# A nanobody against a Halorubellus branching enzyme

The target is the 1,4-alpha-glucan branching enzyme from Halorubellus, possibly a single domain of it: MSRTVLPSGGQGDATTNHEAIRRWAAARDATPARAGPNAEGVLRFTFPDTDRFAAITWSEFFATFERERLAFVYEPTDDASRFYKFVDRDAV

The starting binder is a 121-residue nanobody, numbered sequentially: EVQLVESGGGLVQAGGSLRLSCAASGRPFSKYYMGWFRQAPGKERTFVARISGSGGSTYYADSVKGRFTISRDNAKNTVYLQMNSLKPEDTAIYYCAATLVLDFELGDPYWGQGTQVTVSS

Structure prediction before any mutation:
């Protein structure tokens, strides 16, 4: 799993592995979603105690993820961290 | 730090075309998602289009799909918005934005100062 410097200057791991992303979400009770109309259909996660986004299936989530050639960036050392970003796979 | 300068705005008749440019400096341009947003008088700034760093992925607001085309030239550090079939409701200040992440709302993007587009009927 390659490492990359986060936009904030911190260090995170990047992955394109679908199962790893599902495990990350499951550990946090997160469900796949899209942001509302002003966020232009970008992928997000809904967490149990936060505002809900429009729910989508994992199938639709990963279809979008691959079509837009995304990579998923997360905190590698904190299983409770909800930090994540999607970045251009071709830029990592 | 990234600096963004928009140009190409102006007054145009409905049905006409304009091409906006956004010149970027300060950091490797090819790593950034680039986007265009617009703000009509008295309204919130809204998304128009985005393009991935490589240029391989584009996305458009429904209101402009089929009329506007976003593109980029990484050798010139420039992103473009070709606006065809312009309508009076396209009148707004158009802003260029840059961020390393897909989601501009979450990414704390760099913003340009904007360029005015006015479409007369």
């Amino acid at each position: 799993m390659s490492r990359t410097v986060l936009p904030s200057g911190g260090q995170g791991d990047a992955t394109t592995n679908h199962e790893a992303i599902r495990r990350w979400a499951a550990a946090r009770d997160a469900t796949p979603a899209r942001a509302g109309p002003n966020a232009e259909g970008v992928l997000r996660f809904t967490f149990p105690d936060t505002d809900r986004f429009a729910a989508i299936t994992w199938s639709e989530f990963f279809a979008t993820f691959e079509r837009e050639r995304l990579a998923f960036v997360y905190e590698p050392t904190d299983d409770a961290s909800r930090f994540y970003k999607f970045v251009d796979r071709d830029a990592v | 730090e990234v600096q963004l300068v928009e140009s190409g705005g102006g007054l145009v008749q409905a049905g006409g075309s304009l091409r906006l440019s956004c010149a970027a400096s300060g950091r490797p341009f090819s790593k950034y998602y680039m986007g265009w947003f617009r703000q009509a008088p008295g309204k919130e700034r809204t998304f128009v289009a985005r393009i991935s760093g490589s240029g391989g992925s584009t996305y458009y607001a429904d209101s402009v799909k089929g009329r506007f085309t976003i593109s980029r030239d990484n050798a010139k550090n420039t992103v473009y918005l070709q606006m065809n079939s312009l309508k009076p409701e396209d009148t707004a200040i158009y802003y260029c934005a840059a961020t390393l992440v897909l989601d501009f709302e979450l990414g704390d993007p760099y913003w340009g100062q904007g360029t005015q587009v006015t479409v007369s009927s």

The target site combines a loop carrying Glu40 and Val42, strand residues including Arg44, Leu70 and Lys85 through Asp88, and a helix bearing Glu68. All structures and binding effects here are computed, not measured. Each variant is made from the best design so far, the incumbent, and replaces it only by outperforming it.

## The Asp88 edge and the Glu40 loop

We begin with tyrosine 33 to glycine in CDR1 and leucine 102 to tyrosine in CDR3. Tyr33 lies against target Val87 and Asp88, hydrogen-bonding to the latter's backbone; Leu102 contacts target Val42, Leu70 and Phe86. The pair is expected to lower affinity. No reliable pose emerges. Losing the Tyr33 side chain may be costly, but neither mutation is tested alone.

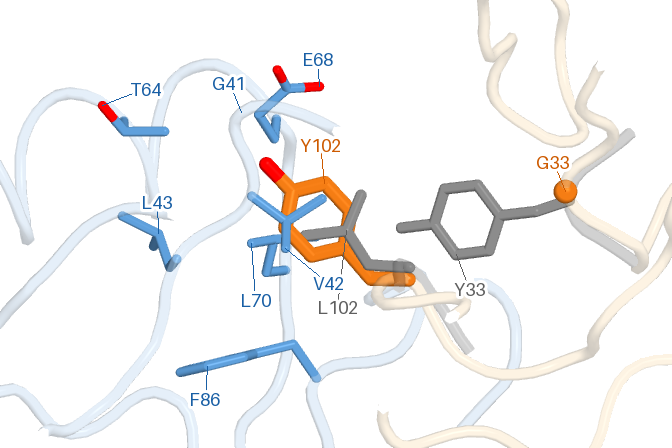
Leucine 102 to tyrosine and tyrosine 33 to glycine, with old side chains gray, new ones orange, and target residues including Val42, Leu70 and Phe86 blue. In every panel, a dashed line is a polar contact in that particular model; only those that persist from model to model count as bonds in the text.

Next come lysine 31 to methionine and serine 52 to arginine, at positions that only graze target Ala91 and Asp88, respectively. In their presence, predicted binding appears diminished. The pose is uncertain, and such faint original contacts do not explain the loss.

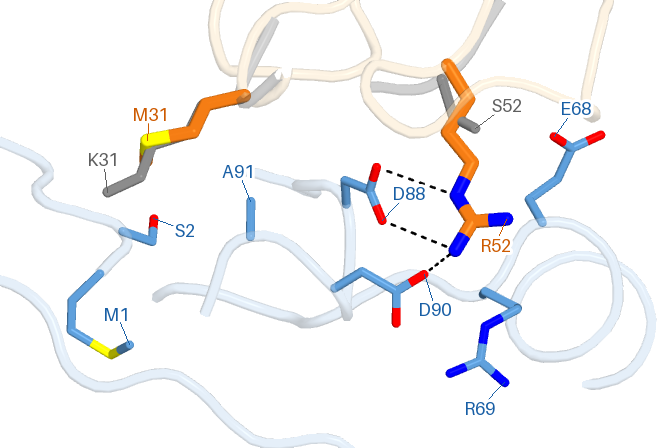
Serine 52 to arginine and lysine 31 to methionine, with target Asp88, Asp90 and Ala91.

Serine 52 to tyrosine is paired with tyrosine 59 to histidine. Ser52 brushes target Asp88, while Tyr59 rests on target Glu40 and hydrogen-bonds to its backbone. With these mutations, the modelled interaction is undermined. No dependable pose results; position 52 may lack room for a ring, or histidine may cover the loop less well.

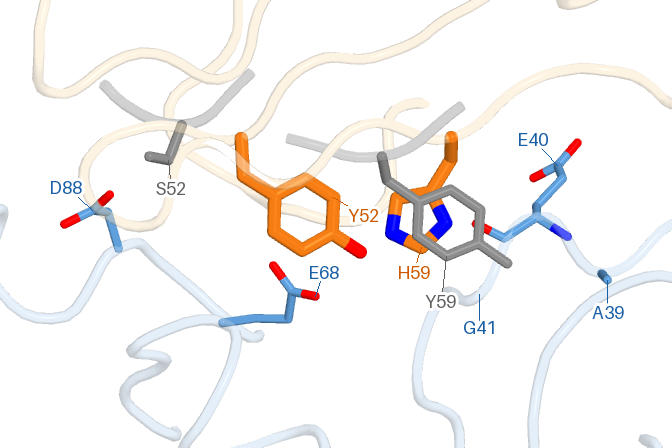
Tyrosine 59 to histidine and serine 52 to tyrosine, with target Glu40, Gly41 and Asp88.

## CDR3 and the patch around Phe86

Leucine 102 to tyrosine returns, with glutamate 105 to threonine and leucine 106 to glutamine. Leu102 occupies the hydrophobic patch of target Val42, Leu70 and Phe86; Glu105 forms a salt bridge with target Arg44, which Leu106 also touches. Predicted binding improves greatly, and this variant becomes the incumbent.

Tyr102 keeps the patch contacts and a backbone hydrogen bond with Phe86, reaches target Leu43 and Glu68, and hydrogen-bonds to the Leu43 backbone. Thr105 hydrogen-bonds to Arg44, while Gln106 makes little contact. A larger ring with a polar tip plausibly suits this patch and its polar rim, though the three mutations share the credit.

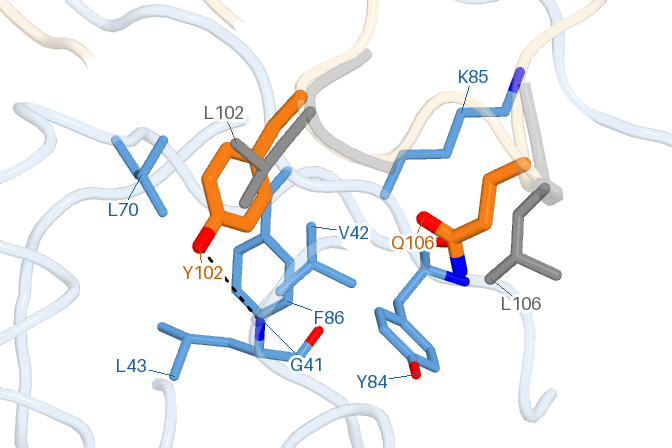
Leucine 102 to tyrosine and leucine 106 to glutamine, with target Val42, Leu43, Leu70 and Phe86.

Consider arginine 50 to asparagine with valine 101 to isoleucine. Arg50, in CDR2, hydrogen-bonds to the target's Glu40 backbone and forms a salt bridge with its Glu68; Val101 leans on target Lys85. These mutations are expected to lower affinity sharply. The binder has no settled placement, perhaps because asparagine lacks the reach and charge to serve these acidic neighbours.

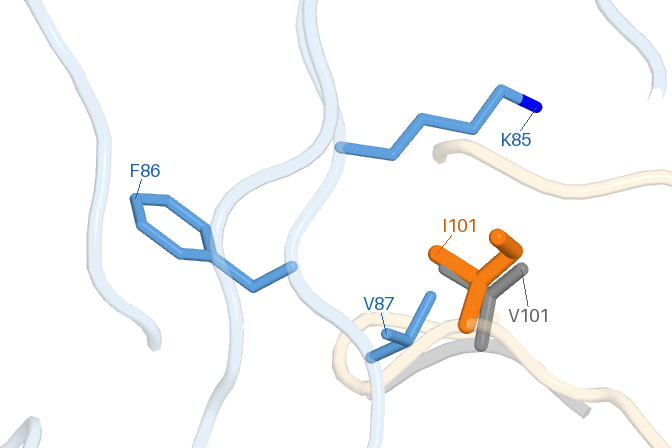
Valine 101 to isoleucine, with target Lys85, Phe86 and Val87.

Three adjacent positions change together: tyrosine 102 to phenylalanine, aspartate 103 to tyrosine and phenylalanine 104 to glutamate. Tyr102 fills the patch, Asp103 pairs with target Arg44, and Phe104 contacts target Glu40. In their presence, computed binding appears greatly diminished. Without a trustworthy pose we can only infer a cause: Glu104 could repel Glu40, and position 102 loses its hydroxyl.

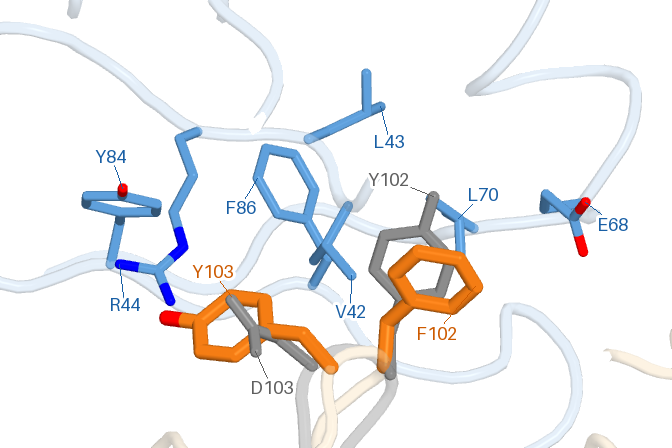
Tyrosine 102 to phenylalanine and aspartate 103 to tyrosine, with target Val42, Arg44, Leu70 and Phe86.

Now take arginine 50 to methionine, valine 101 to methionine and aspartate 103 to glycine. The original residues engage target Glu40 and Glu68, Lys85, and Val42 and Arg44, respectively. The predicted interaction is severely undermined. No clear pose is found; methionine cannot replace arginine's charge, and glycine may loosen CDR3.

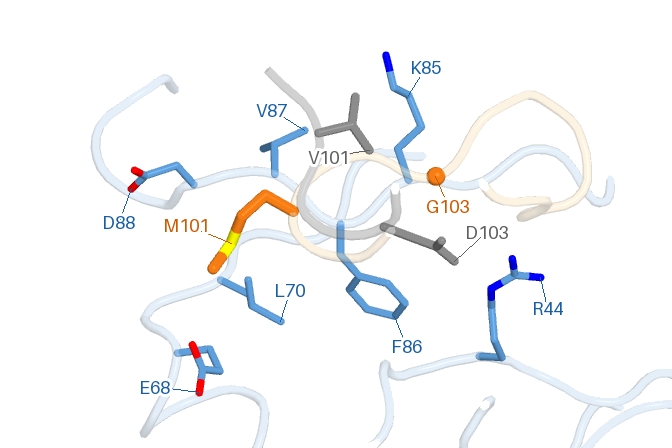
Valine 101 to methionine and aspartate 103 to glycine, with target Arg44, Lys85 and Phe86.

## The Glu68 helix and the flanks of the patch

The next variant combines serine 57 to phenylalanine, leucine 100 to phenylalanine and phenylalanine 104 to tyrosine. Ser57 hydrogen-bonds to target Glu68, Leu100 skims target Val87, and Phe104 meets target Glu40. Modelled binding worsens markedly. Added aromatic bulk may be hard to accommodate, but the uncertain pose cannot show where.

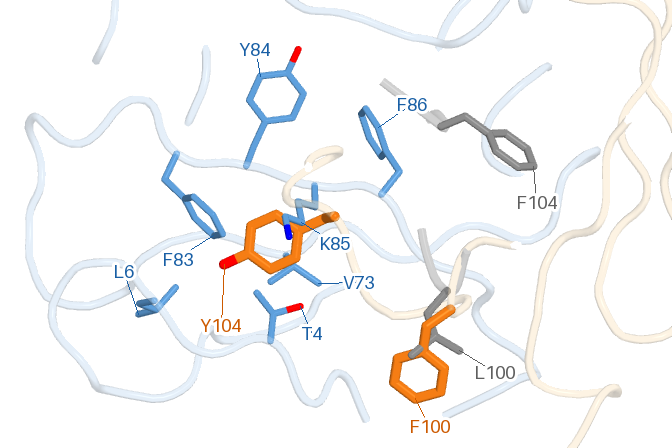
Phenylalanine 104 to tyrosine and leucine 100 to phenylalanine, overlaid on the earlier pose, with target Phe83, Tyr84 and Phe86.

Serine 57 to leucine accompanies aspartate 103 to isoleucine. Ser57 bonds to target Glu68; Asp103 touches target Val42 and pairs with Arg44, but also sits near the like-charged target Glu40. The mutations are expected to raise affinity, and both pass into a new incumbent.

Leu57 lies against target Arg67 and Glu68, and Ile103 against Val42 and Phe86. The binder's Arg50 shifts its salt bridge from Glu68 to Glu40. Added nonpolar contact and relief of repulsion may outweigh the lost Arg44 salt bridge.

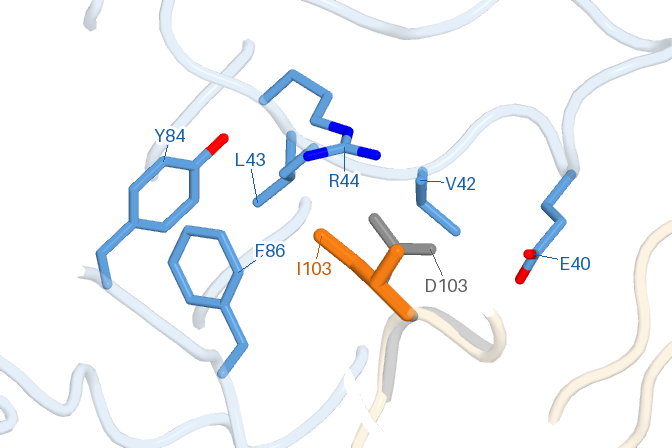
Aspartate 103 to isoleucine, with target Glu40, Val42, Arg44 and Phe86.

Arginine 50 to asparagine now appears with threonine 105 to asparagine. Arg50 pairs with target Glu40 and touches Val42, whereas Thr105 scarcely reaches target Glu40 and Arg44. In their presence, predicted binding appears much diminished. The pose is unresolved, and losing arginine's salt bridge seems the likelier cause.

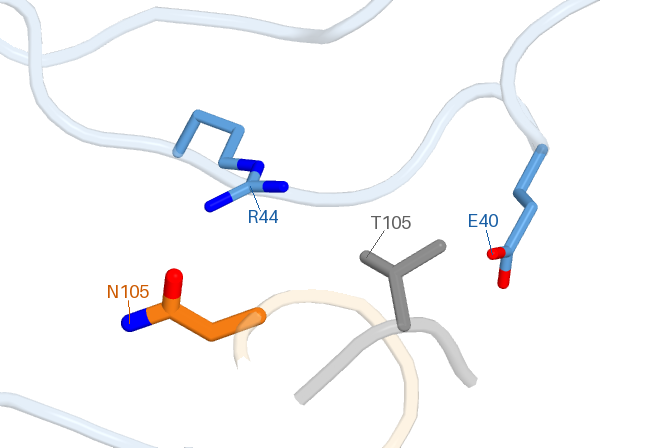
Threonine 105 to asparagine, overlaid on the earlier pose, with target Glu40 and Arg44.

We turn to leucine 100 to arginine and tyrosine 102 to aspartate. Leu100 grazes target Val87 and Asp88, while Tyr102 covers the patch. The computed interaction is heavily undermined. No convincing pose remains; aspartate would probably put a charge against hydrophobic residues and close to target Glu68.

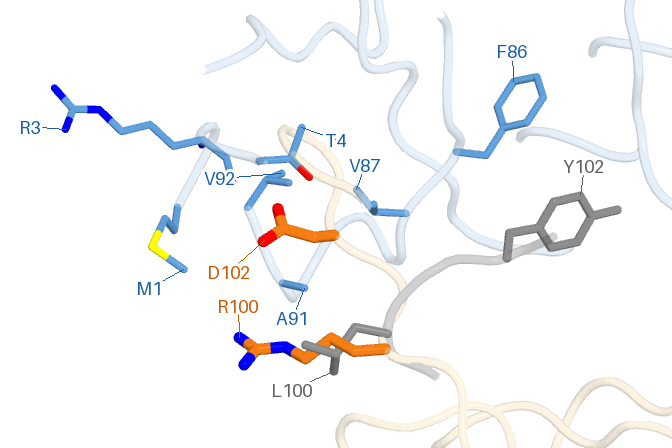
Tyrosine 102 to aspartate and leucine 100 to arginine, overlaid on the earlier pose, with target Phe86, Val87 and Ala91.

Arginine 50 to lysine and tyrosine 102 to arginine alter the residues facing target Glu40 and the patch, respectively. Predicted binding worsens greatly. The placement is again unreliable. Lysine keeps the charge but lacks arginine's broad hydrogen-bonding group, and a charged residue at 102 may suit the patch poorly.

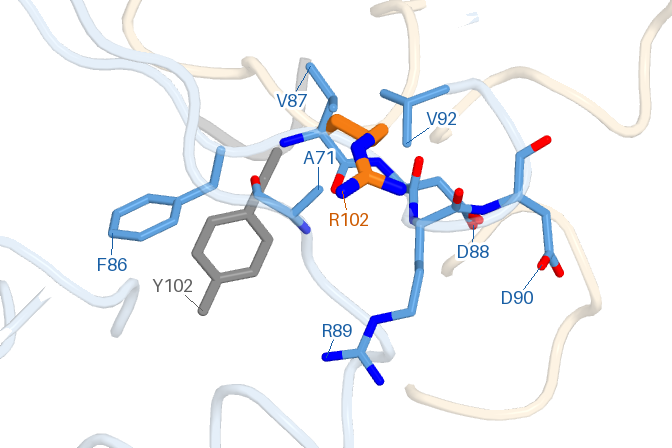
Tyrosine 102 to arginine, overlaid on the earlier pose, with target Phe86, Val87 and Asp88.

## Around Asp88 and the outer rim

Serine 52 to asparagine and threonine 99 to serine change two residues with no consistent target contact. They are expected to raise affinity, and the variant becomes the incumbent.

Neither new side chain holds a contact either. Elsewhere, the binder's Arg50 and Thr105 gain hydrogen bonds with target Glu40, and Leu100 reaches target Pro7, while the Arg50 salt bridge to Glu40 and the Tyr102 bond to Leu43 disappear. The contacts give no direct explanation; a change in loop shape is possible.

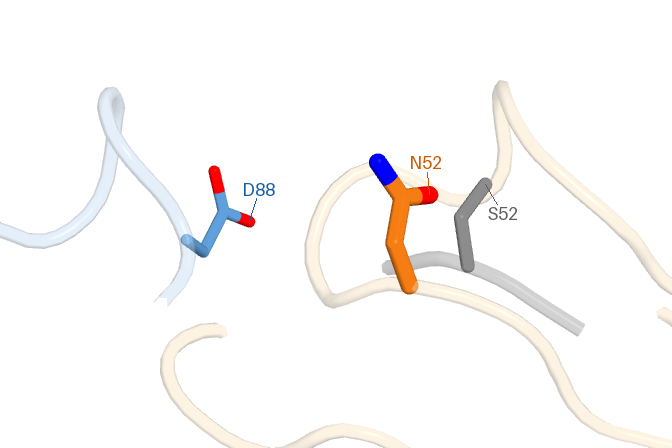
Serine 52 to asparagine, with target Asp88.

Tyrosine 33 to asparagine is combined with glycine 53 to tryptophan. Tyr33 rests on target Asp88 and bonds to its backbone; Gly53 just brushes it. In their presence, modelled binding appears strongly diminished. With no firm pose, we can only suggest that asparagine is too short or tryptophan too bulky.

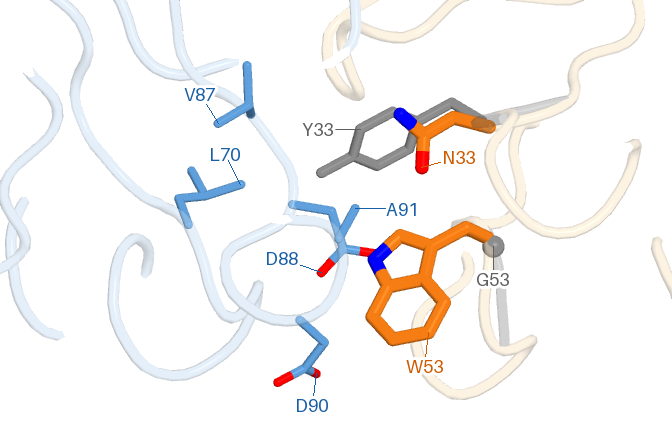
Tyrosine 33 to asparagine and glycine 53 to tryptophan, overlaid on the earlier pose, with target Val87, Asp88 and Asp90.

Another variant carries tyrosine 33 to phenylalanine, tyrosine 59 to histidine and tyrosine 102 to phenylalanine. These tyrosines contact, respectively, the target's Asp88, its loop from Pro37 to Gly41, and the patch. The predicted interaction is badly undermined.

Phe33 still touches Asp88 but loses the hydrogen bond, His59 only skims the loop, and both Phe102 and Ile103 lose contact with target Val42. Aromatic rings alone seem insufficient, although the three effects cannot be separated.

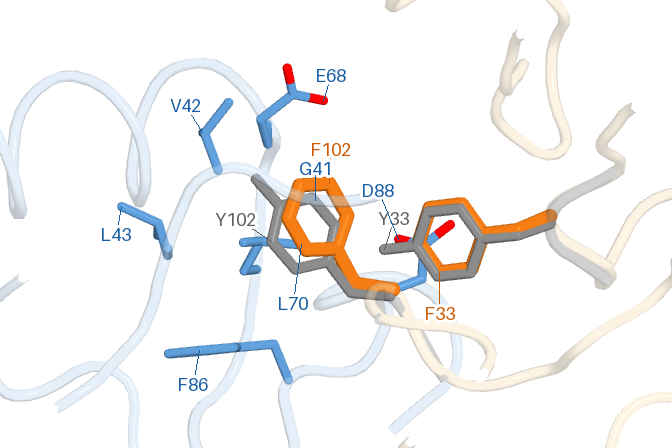
Tyrosines 102 and 33 to phenylalanine, with target Val42, Leu70, Phe86 and Asp88.

Tyrosine 33 to asparagine is also tested with leucine 100 to glutamine. Tyr33 holds target Asp88, and Leu100 lies against target Pro7. Computed binding worsens substantially. No credible pose emerges, plausibly because both replacements give up nonpolar surface.

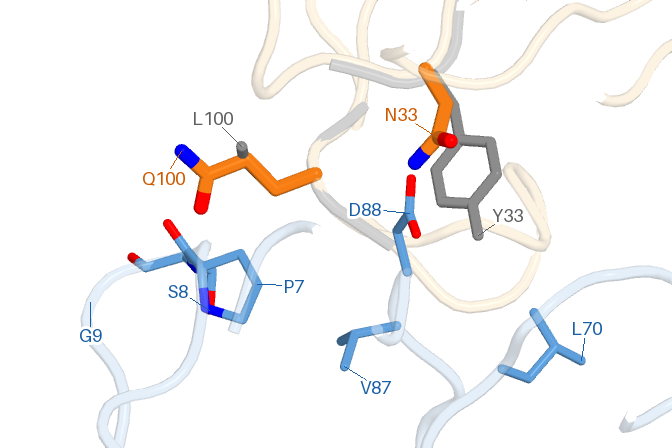
Leucine 100 to glutamine and tyrosine 33 to asparagine, overlaid on the earlier pose, with target Pro7, Val87 and Asp88.

## What this target wants

The best design carries Asn52, Leu57, Ser99, Tyr102, Ile103, Thr105 and Gln106. It is predicted to bind far better than the start, with a confidently modelled interface: EVQLVESGGGLVQAGGSLRLSCAASGRPFSKYYMGWFRQAPGKERTFVARINGSGGLTYYADSVKGRFTISRDNAKNTVYLQMNSLKPEDTAIYYCAASLVYIFTQGDPYWGQGTQVTVSS

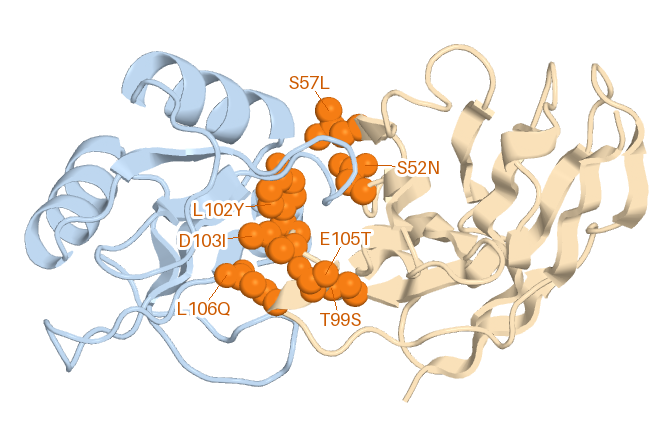
The final complex, with the target pale blue, the binder pale orange and side chains that differ from the start as orange spheres.

The predictions favor tyrosine at binder position 102 and isoleucine at 103 over the target's hydrophobic patch around Val42 and Phe86. They favor arginine at 50 between target Glu40 and Glu68, tyrosine at 33 for hydrogen bonding to the Asp88 backbone, and tyrosine at 59 along the Glu40 loop. Leucines at 57 and 100, Val101 and Phe104 supply surrounding packing, while the starting salt bridges to target Arg44 appear dispensable.

The predictions disfavor replacing Arg50 or Tyr33, placing a charge at 102, and adding large side chains at 52 or 53. Since every variant combines mutations, these preferences remain inferences about individual positions.